Q: What chemical problem does this site pose?

A: The target, a bacterial HTH HARE-type domain-containing protein, offers a largely helical surface where small alanines, a tyrosine and a leucine lie among positively charged side chains. A binder has to cover the nonpolar patch while accommodating the charges around it. All structures and binding changes here are computed, not measured.

Q: These are the starting sequences.

Target: MGTKKTKTTSKMTPAKKATAPKTKKADKPKRTSALDAAATVLKKAGKPMRSQELIDAMASQGLWKSPGGKTPHATLYAAILREITAKGKEARFKKVERGQFEFAG

Binder: DDIEDMLFAIEDALEIVIKKAKKTGKKEVYKKQIEKLFDLLDEVVENGAEKAKDKAKEVLKEFDGEIKKEVKKLLKDFLK

Modelled complex:
């Protein structure tokens, strides 16, 4: 029974306290977060994109991930259309053709 | 697929209503109709086009005159 054990015991505190990994924000994707990511993708692309292409690009660029819903592109489409309708000229998006949006901001 | 077709039909209906609101200047009349169309859009996204058909019939009751005929025509393929 060495004195080394007592020093190790007094130093061995943090494993349980370090169990709080900073993952809580990553577990709850939001529609507003998706809109921010979509605006970023469109601004970079400089061209119109479809909602499915936006979903794919946002995931590929690490900006946003689908929460596993069946139709994330439909959800994104509806959210973009609502912003265009609500904000008009101040919306970050502009509809170009059926199913295609571009950056407007 | 059914969802996308319904989304496009609702989008076309919204465009008609928004254009009428701008042309007539009657924002409060068409604001309720626009909100109802977005409620229908949300129903399609959350529950699918099939379950949204009953909601579409109820939303059409918020319209009258020529605009109802145009909106009904746009949604007709999905009501039957």
């Amino acid at each position: 029974m060495g004195t080394k054990k007592t020093k190790t015991t007094s130093k061995m505190t943090p494993a349980k306290k370090a169990t709080a990994p900073k993952t809580k924000k990553a577990d709850k994707p939001k529609r507003t977060s998706a809109l921010d990511a979509a605006a970023t993708v469109l601004k970079k692309a400089g061209k119109p994109m479809r909602s499915q292409e936006l979903i794919d690009a946002m995931a590929s660029q690490g900006l946003w991930k689908s929460p596993g819903g069946k139709t994330p592109h439909a959800t994104l489409y509806a959210a973009i259309l609502r912003e265009i309708t609500a904000k008009g000229k101040e919306a970050r998006f502009k509809k170009v053709e059926r199913g295609q949006f571009e950056f407007a901001g | 697929d059914d969802i996308e077709d319904m989304l496009f039909a609702i989008e076309d209906a919204l465009e008609i209503v928004i254009k009428k609101a701008k042309k007539t200047g009657k924002k409060e009349v068409y604001k309720k109709q626009i909100e109802k169309l977005f409620d229908l859009l949300d129903e399609v996204v959350e529950n699918g086009a099939e379950k949204a058909k009953d909601k579409a019939k109820e939303v059409l009751k918020e319209f009258d005159g020529e605009i109802k005929k145009e909106v009904k025509k746009l949604l007709k393929d999905f009501l039957k």

How do they meet?

A: Mainly through the binder's first two helices. Of the residues discussed, those numbered up to 63 are the binder's, and those from 71 onward are the target's. Each variant is made from, and compared with, the best design so far, called the template.

Q: What happens with glutamate in place of Phe38 and tyrosine in place of Val45?

A: In the second helix, Phe38 rests on Leu81, Arg82 and Thr85, and Val45 on Ala74 and Thr75. Predicted affinity falls sharply, and no reliable pose emerges. Charge on a nonpolar patch or crowding at position 45 could be responsible.

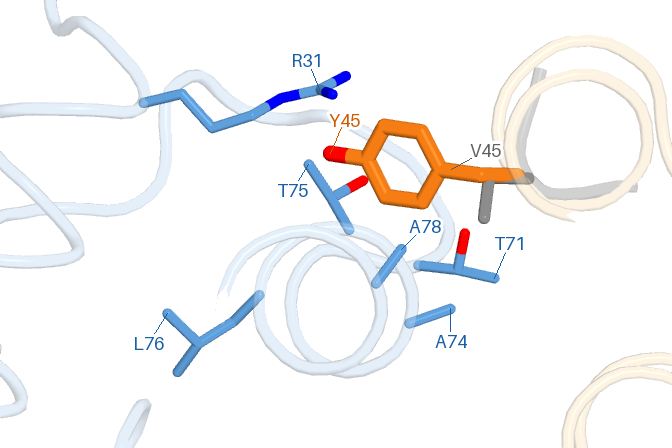
Tyrosine in place of Val45, overlaid on the earlier pose near Ala74 and Thr75, with the old side chain gray, the new orange and target residues blue. In every panel, a dashed line is a polar contact in that particular model; the text goes by what most predictions agree on, which may be fewer bonds.

Q: And glutamate in place of Leu41, with serine in place of Asp42?

A: Leu41 covers Ala78, and Asp42 forms a salt bridge with Arg82. This variant is predicted to bind far more weakly. Its placement is uncertain, but burying a charge while removing an ion pair is plausibly costly.

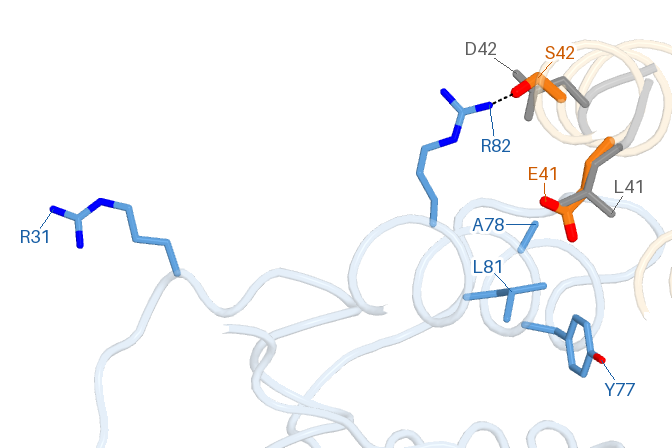
Glutamate in place of Leu41 and serine in place of Asp42, near Ala78 and Arg82.

Q: What about arginine in place of Glu4 and methionine in place of Leu41?

A: Glu4, in the opening loop, hydrogen-bonds to His73, while Leu41 lies against Ala78. Predicted affinity barely moves, so the template stays. Arg4 finds no lasting partner, and Met41 reaches both Ala78 and Leu81. The His73 bond may be dispensable, or the changes may offset each other.

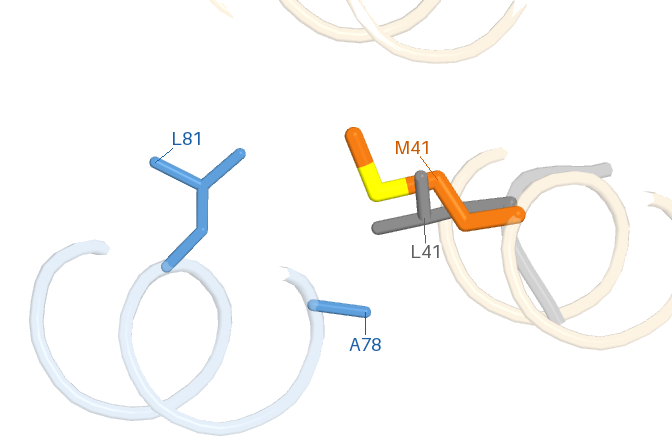
Methionine in place of Leu41, beside Ala78 and Leu81.

Q: Glutamine in place of Ile3 and phenylalanine in place of Glu11?

A: Ile3 only grazes Thr71 and Ala74. Glu11, in the first helix, hydrogen-bonds to Tyr77, pairs with Lys95 and touches Leu81. The variant is predicted to bind worse. Gln3 gains a hydrogen bond to Thr71, but Phe11 merely leans on Leu81 and Lys95. Losing the carboxylate's polar bonds probably outweighs the gain.

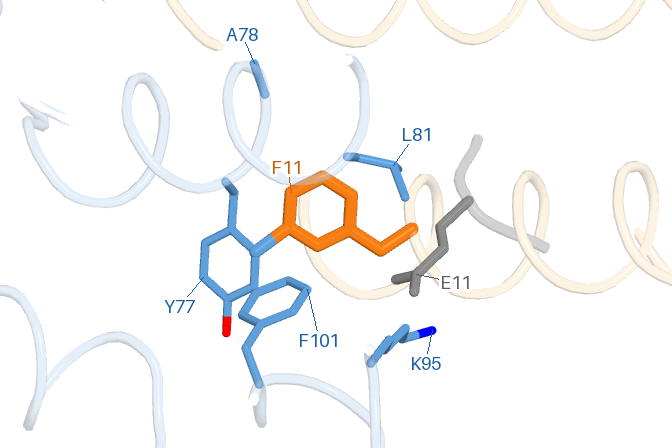
Phenylalanine in place of Glu11, among Tyr77, Leu81 and Lys95.

Q: How about aspartate in place of Glu4 and glutamate in place of Lys20?

A: Glu4 bonds to and lies against His73; Lys20, in the first helix, has no regular partner. Predicted affinity is essentially unchanged, and neither mutation is kept. The shorter Asp4 retains the hydrogen bond, Glu20 stays off the target, and Leu7 picks up Tyr77.

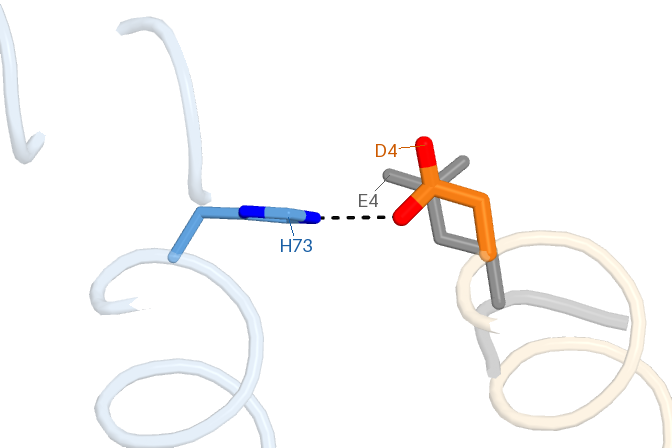
Aspartate in place of Glu4, next to His73.

Q: Leucine in place of Phe8, together with methionine in place of Leu41?

A: Phe8, in the first helix, spans Tyr77, Arg98 and Gly99, and Leu41 meets Ala78. Predicted affinity falls. The pose shifts, Leu8 touches only Arg98, and Met41 again adds Leu81. Since Met41 appears in an earlier neutral variant, the missing ring is the likelier cause.

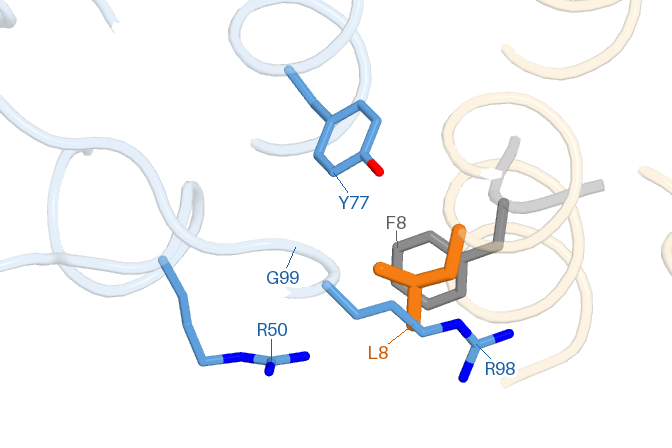
Leucine in place of Phe8, near Tyr77, Arg98 and Gly99.

Q: What does arginine in place of Glu4 do alongside tyrosine in place of Ile18?

A: Glu4 engages His73, and Ile18, farther along in the first helix, sits on Thr85. This design is predicted to bind more weakly. Arg4 lets go of His73, Tyr18 still meets Thr85, and Glu15 loses its salt bridge with Lys95. Arg4 seems tolerated earlier, so the bulky tyrosine may be disturbing that pair.

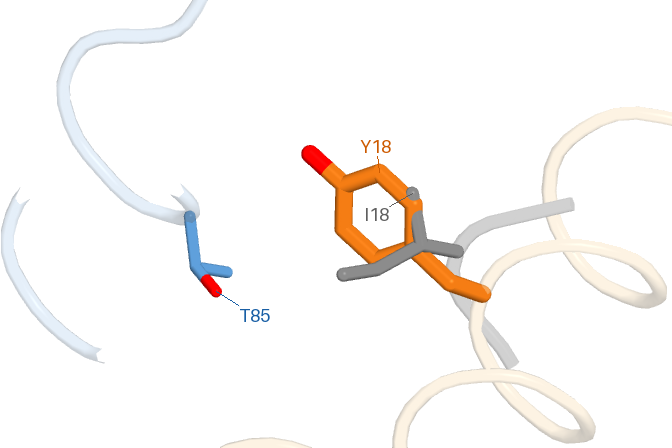
Tyrosine in place of Ile18, beside Thr85.

Q: Glutamine in place of Phe8 and tyrosine in place of Phe38?

A: One ring covers Tyr77, Arg98 and Gly99, the other Leu81, Arg82 and Thr85. Predicted affinity drops steeply, with no dependable pose. Both mutations put polar groups into nonpolar packing, and either might do the damage.

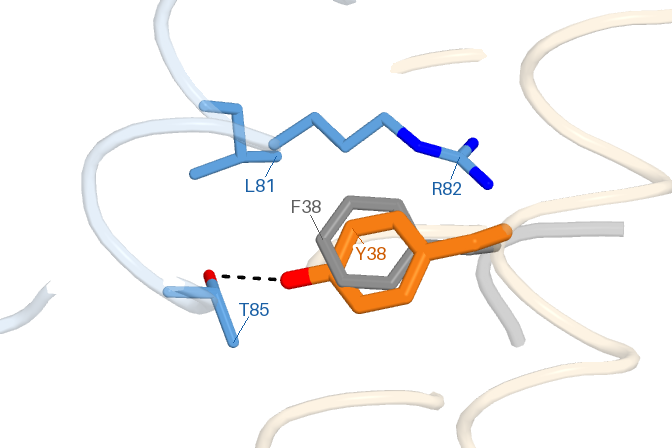
Tyrosine in place of Phe38, near Leu81, Arg82 and Thr85.

Q: And serine in place of Asp1, with leucine in place of Phe63?

A: Both are loop residues without sustained target contact. The variant is predicted to bind better and becomes the template. Neither new residue engages the target. Leu7 gains Tyr77, but it also does so in a neutral variant, so the contacts leave this improvement unexplained.

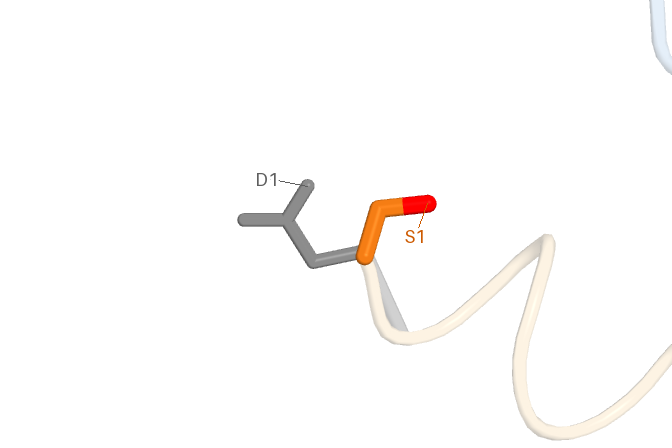
Serine in place of Asp1, with the old binder overlaid on the new pose and no target residue close enough to draw.

Q: Isoleucine in place of Glu11 and serine in place of Val45?

A: Glu11 now pairs with both Lys95 and Arg98 besides bonding to Tyr77, and Val45 covers Ala74 and Thr75. This pair is predicted to bind much worse. The binder shifts: Ile11 lies on Ala74, Tyr77 and Ala78, Ser45 only brushes Thr75, and Phe38 leaves Thr85. Glu11's polar network may be what holds the helix in register.

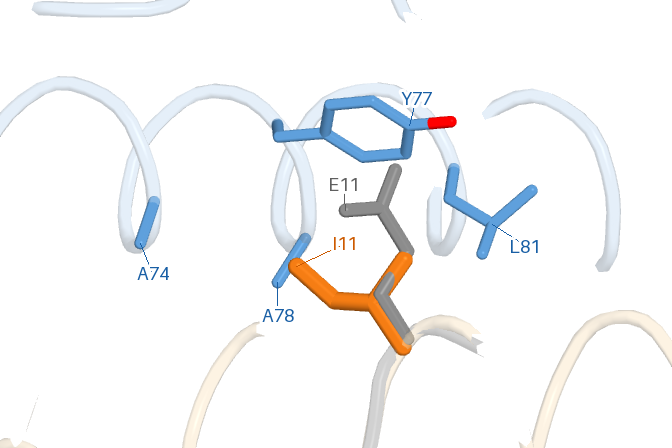
Isoleucine in place of Glu11, near Ala74, Tyr77 and Ala78, with the old binder overlaid on the new pose.

Q: What about lysine in place of Leu7 and serine in place of Asp42?

A: Leu7, in the first helix, contacts Ala74 and Tyr77, while Asp42 pairs with Arg82. Predicted affinity falls a long way, and the model cannot settle on a pose. Lysine likely suits this nonpolar spot poorly, though Ser42 also features in an earlier large loss.

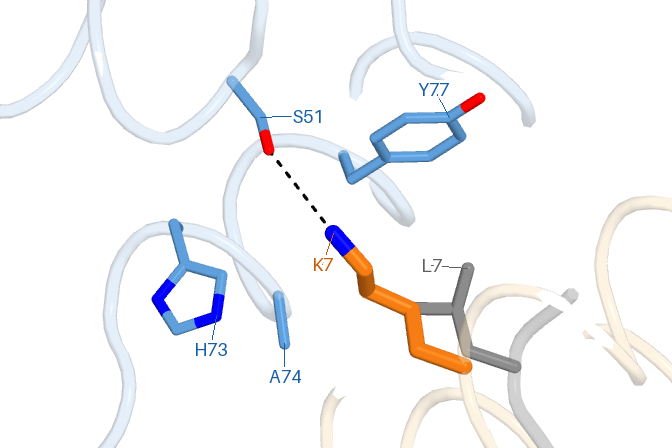
Lysine in place of Leu7, near Ala74 and Tyr77.

Q: Tyrosine in place of Phe8 and alanine in place of Val45?

A: In this template Phe8 touches Tyr77 and Arg98, and Val45 touches Ala74 and Thr75. Predicted affinity rises, and both mutations carry forward. Tyr8 keeps those partners and adds Gly99. Ala45 stays on Ala74 and gains a backbone hydrogen bond to Thr71, perhaps because its small side chain allows a closer approach. Their contributions cannot be separated.

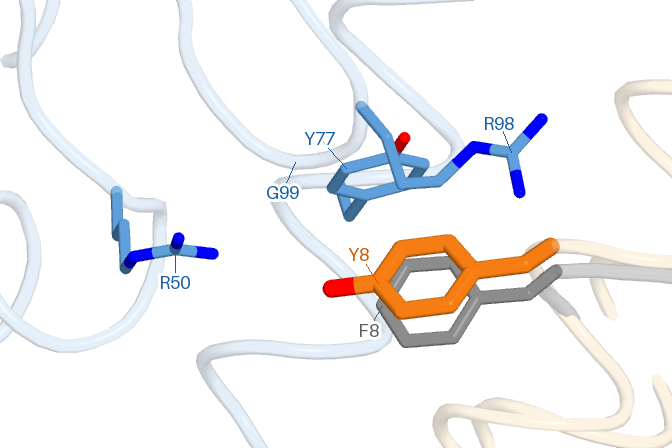
Tyrosine in place of Phe8, beside Tyr77, Arg98 and Gly99.

Q: How about aspartate in place of Glu35 and methionine in place of Phe38?

A: Glu35, in the second helix, forms a salt bridge with Arg82, and Phe38 spans Leu81, Arg82 and Thr85. The result is predicted to bind more weakly. Asp35 loses the bridge, presumably being too short, and Met38 misses Thr85. Either loss could matter.

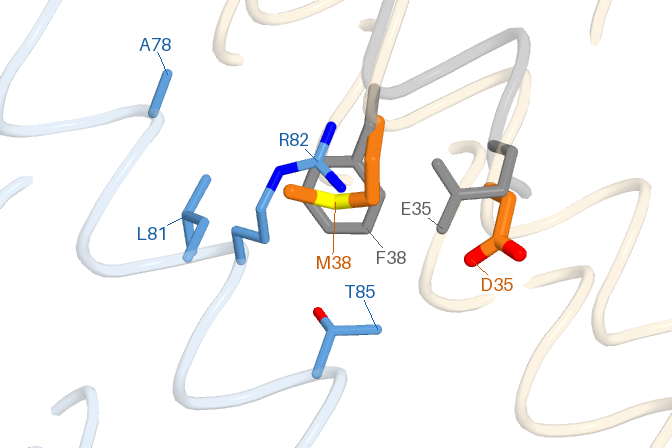
Aspartate in place of Glu35 and methionine in place of Phe38, near Leu81, Arg82 and Thr85.

Q: Phenylalanine in place of Tyr8 and arginine in place of Ala45?

A: Tyr8 rests on Tyr77, Arg98 and Gly99; Ala45 sits by Thr71 and Ala74. Predicted affinity plunges, and no credible pose remains. Earlier templates accommodate Phe8, so the long, charged Arg45 is the likelier cause, probably through crowding.

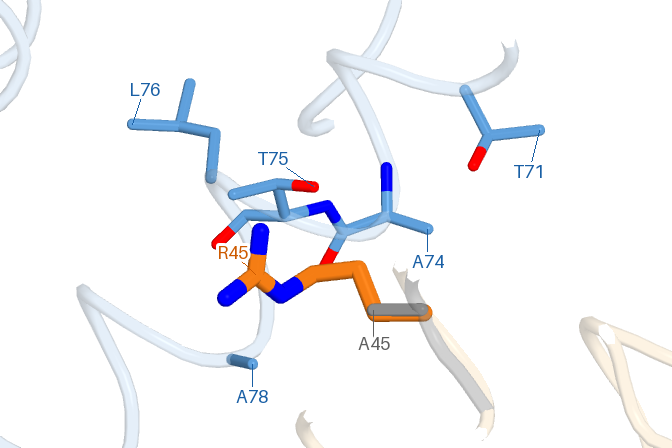
Arginine in place of Ala45, overlaid on the earlier pose near Thr71, Ala74 and Thr75.

Q: Glycine in place of Tyr8, with tryptophan in place of Asp42?

A: Tyr8 supplies the ring against Tyr77 and Arg98, and Asp42 a charge against Arg82. This variant is predicted to bind far worse. Gly8 makes only a backbone hydrogen bond to Arg98, while Trp42 lies across Thr75, Ala78 and Ala79. That new packing apparently cannot replace a ring and a salt bridge, and glycine may also loosen the helix.

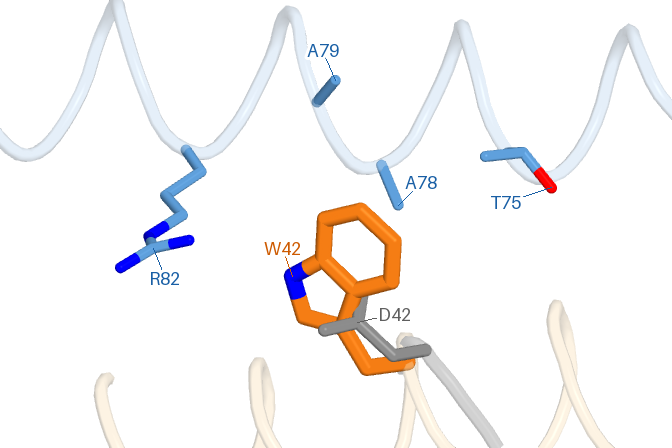
Tryptophan in place of Asp42, among Thr75, Ala78, Ala79 and Arg82.

Q: And histidine in place of Glu4, with phenylalanine in place of Leu7?

A: Glu4 hydrogen-bonds to His73, and Leu7 here touches just Ala74. The variant is predicted to bind more tightly and takes over as the template. His4 has no consistent contact, but Phe7 spreads over Ala74, Tyr77 and Ala78, and Ile3 gains His73 and Tyr77. Fuller nonpolar coverage probably outweighs lost packing on Gly99 and Lys95, though neither mutation is isolated.

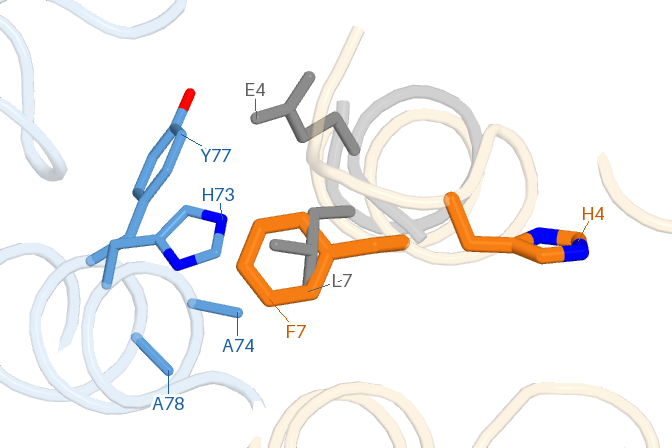
Histidine in place of Glu4 and phenylalanine in place of Leu7, near His73, Ala74, Tyr77 and Ala78.

Q: Lysine in place of Ile18 and glutamate in place of Asp42?

A: Ile18 meets Thr85, and Asp42 pairs with Arg82. Predicted affinity falls. Lys18 adds a hydrogen bond to Thr85 and Glu42 preserves the salt bridge, but Phe38 loses a backbone hydrogen bond to Arg82. The longer side chains may disturb the fit, although the contacts explain little.

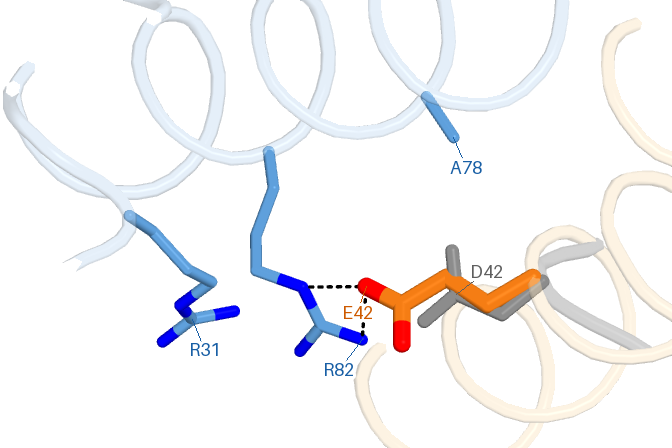
Glutamate in place of Asp42, near Ala78 and Arg82.

Q: Which design comes out best overall?

A: The template carrying Ser1, His4, Phe7, Tyr8, Ala45 and Leu63. It is predicted to bind far better than the start, with a confidently modelled interface.

Its sequence: SDIHDMFYAIEDALEIVIKKAKKTGKKEVYKKQIEKLFDLLDEVAENGAEKAKDKAKEVLKELDGEIKKEVKKLLKDFLK

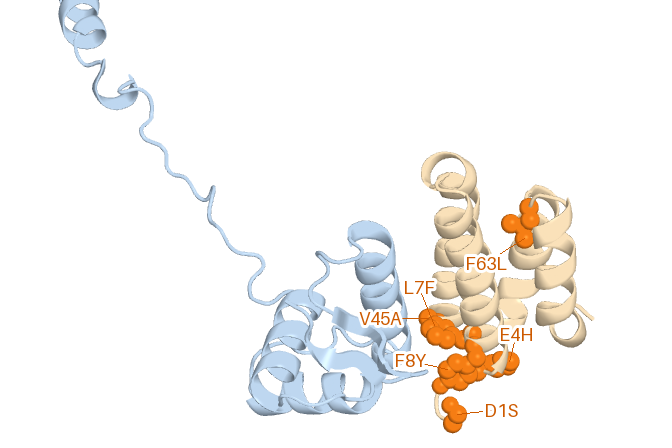
The final complex, with the target pale blue, the binder pale orange and side chains that differ from the start as orange spheres.

Q: So what does this target want from a binder?

A: The predictions favor nonpolar cover on the target's helical face: phenylalanine at binder position 7 over Ala74, Tyr77 and Ala78, an aromatic ring at 8 between Tyr77 and Arg98, and phenylalanine at 38 on Leu81, Arg82 and Thr85. Ile3, Ile18 and leucine or methionine at 41 complete that layer, while a small alanine at 45 fits beside Thr71.

Around it they favor acids. Glu11 links Tyr77, Lys95 and Arg98, supported by Asp12 and Glu15, while Glu35, Asp39 and Asp42 meet Arg82. Position 4 appears permissive.

Since the mutations come in pairs, individual preferences remain inferences. The predictions argue against charge at 7, 38 or 41, bulk at 45, losing the ring at 8, and giving up the acids at 11 and 42, even for new packing.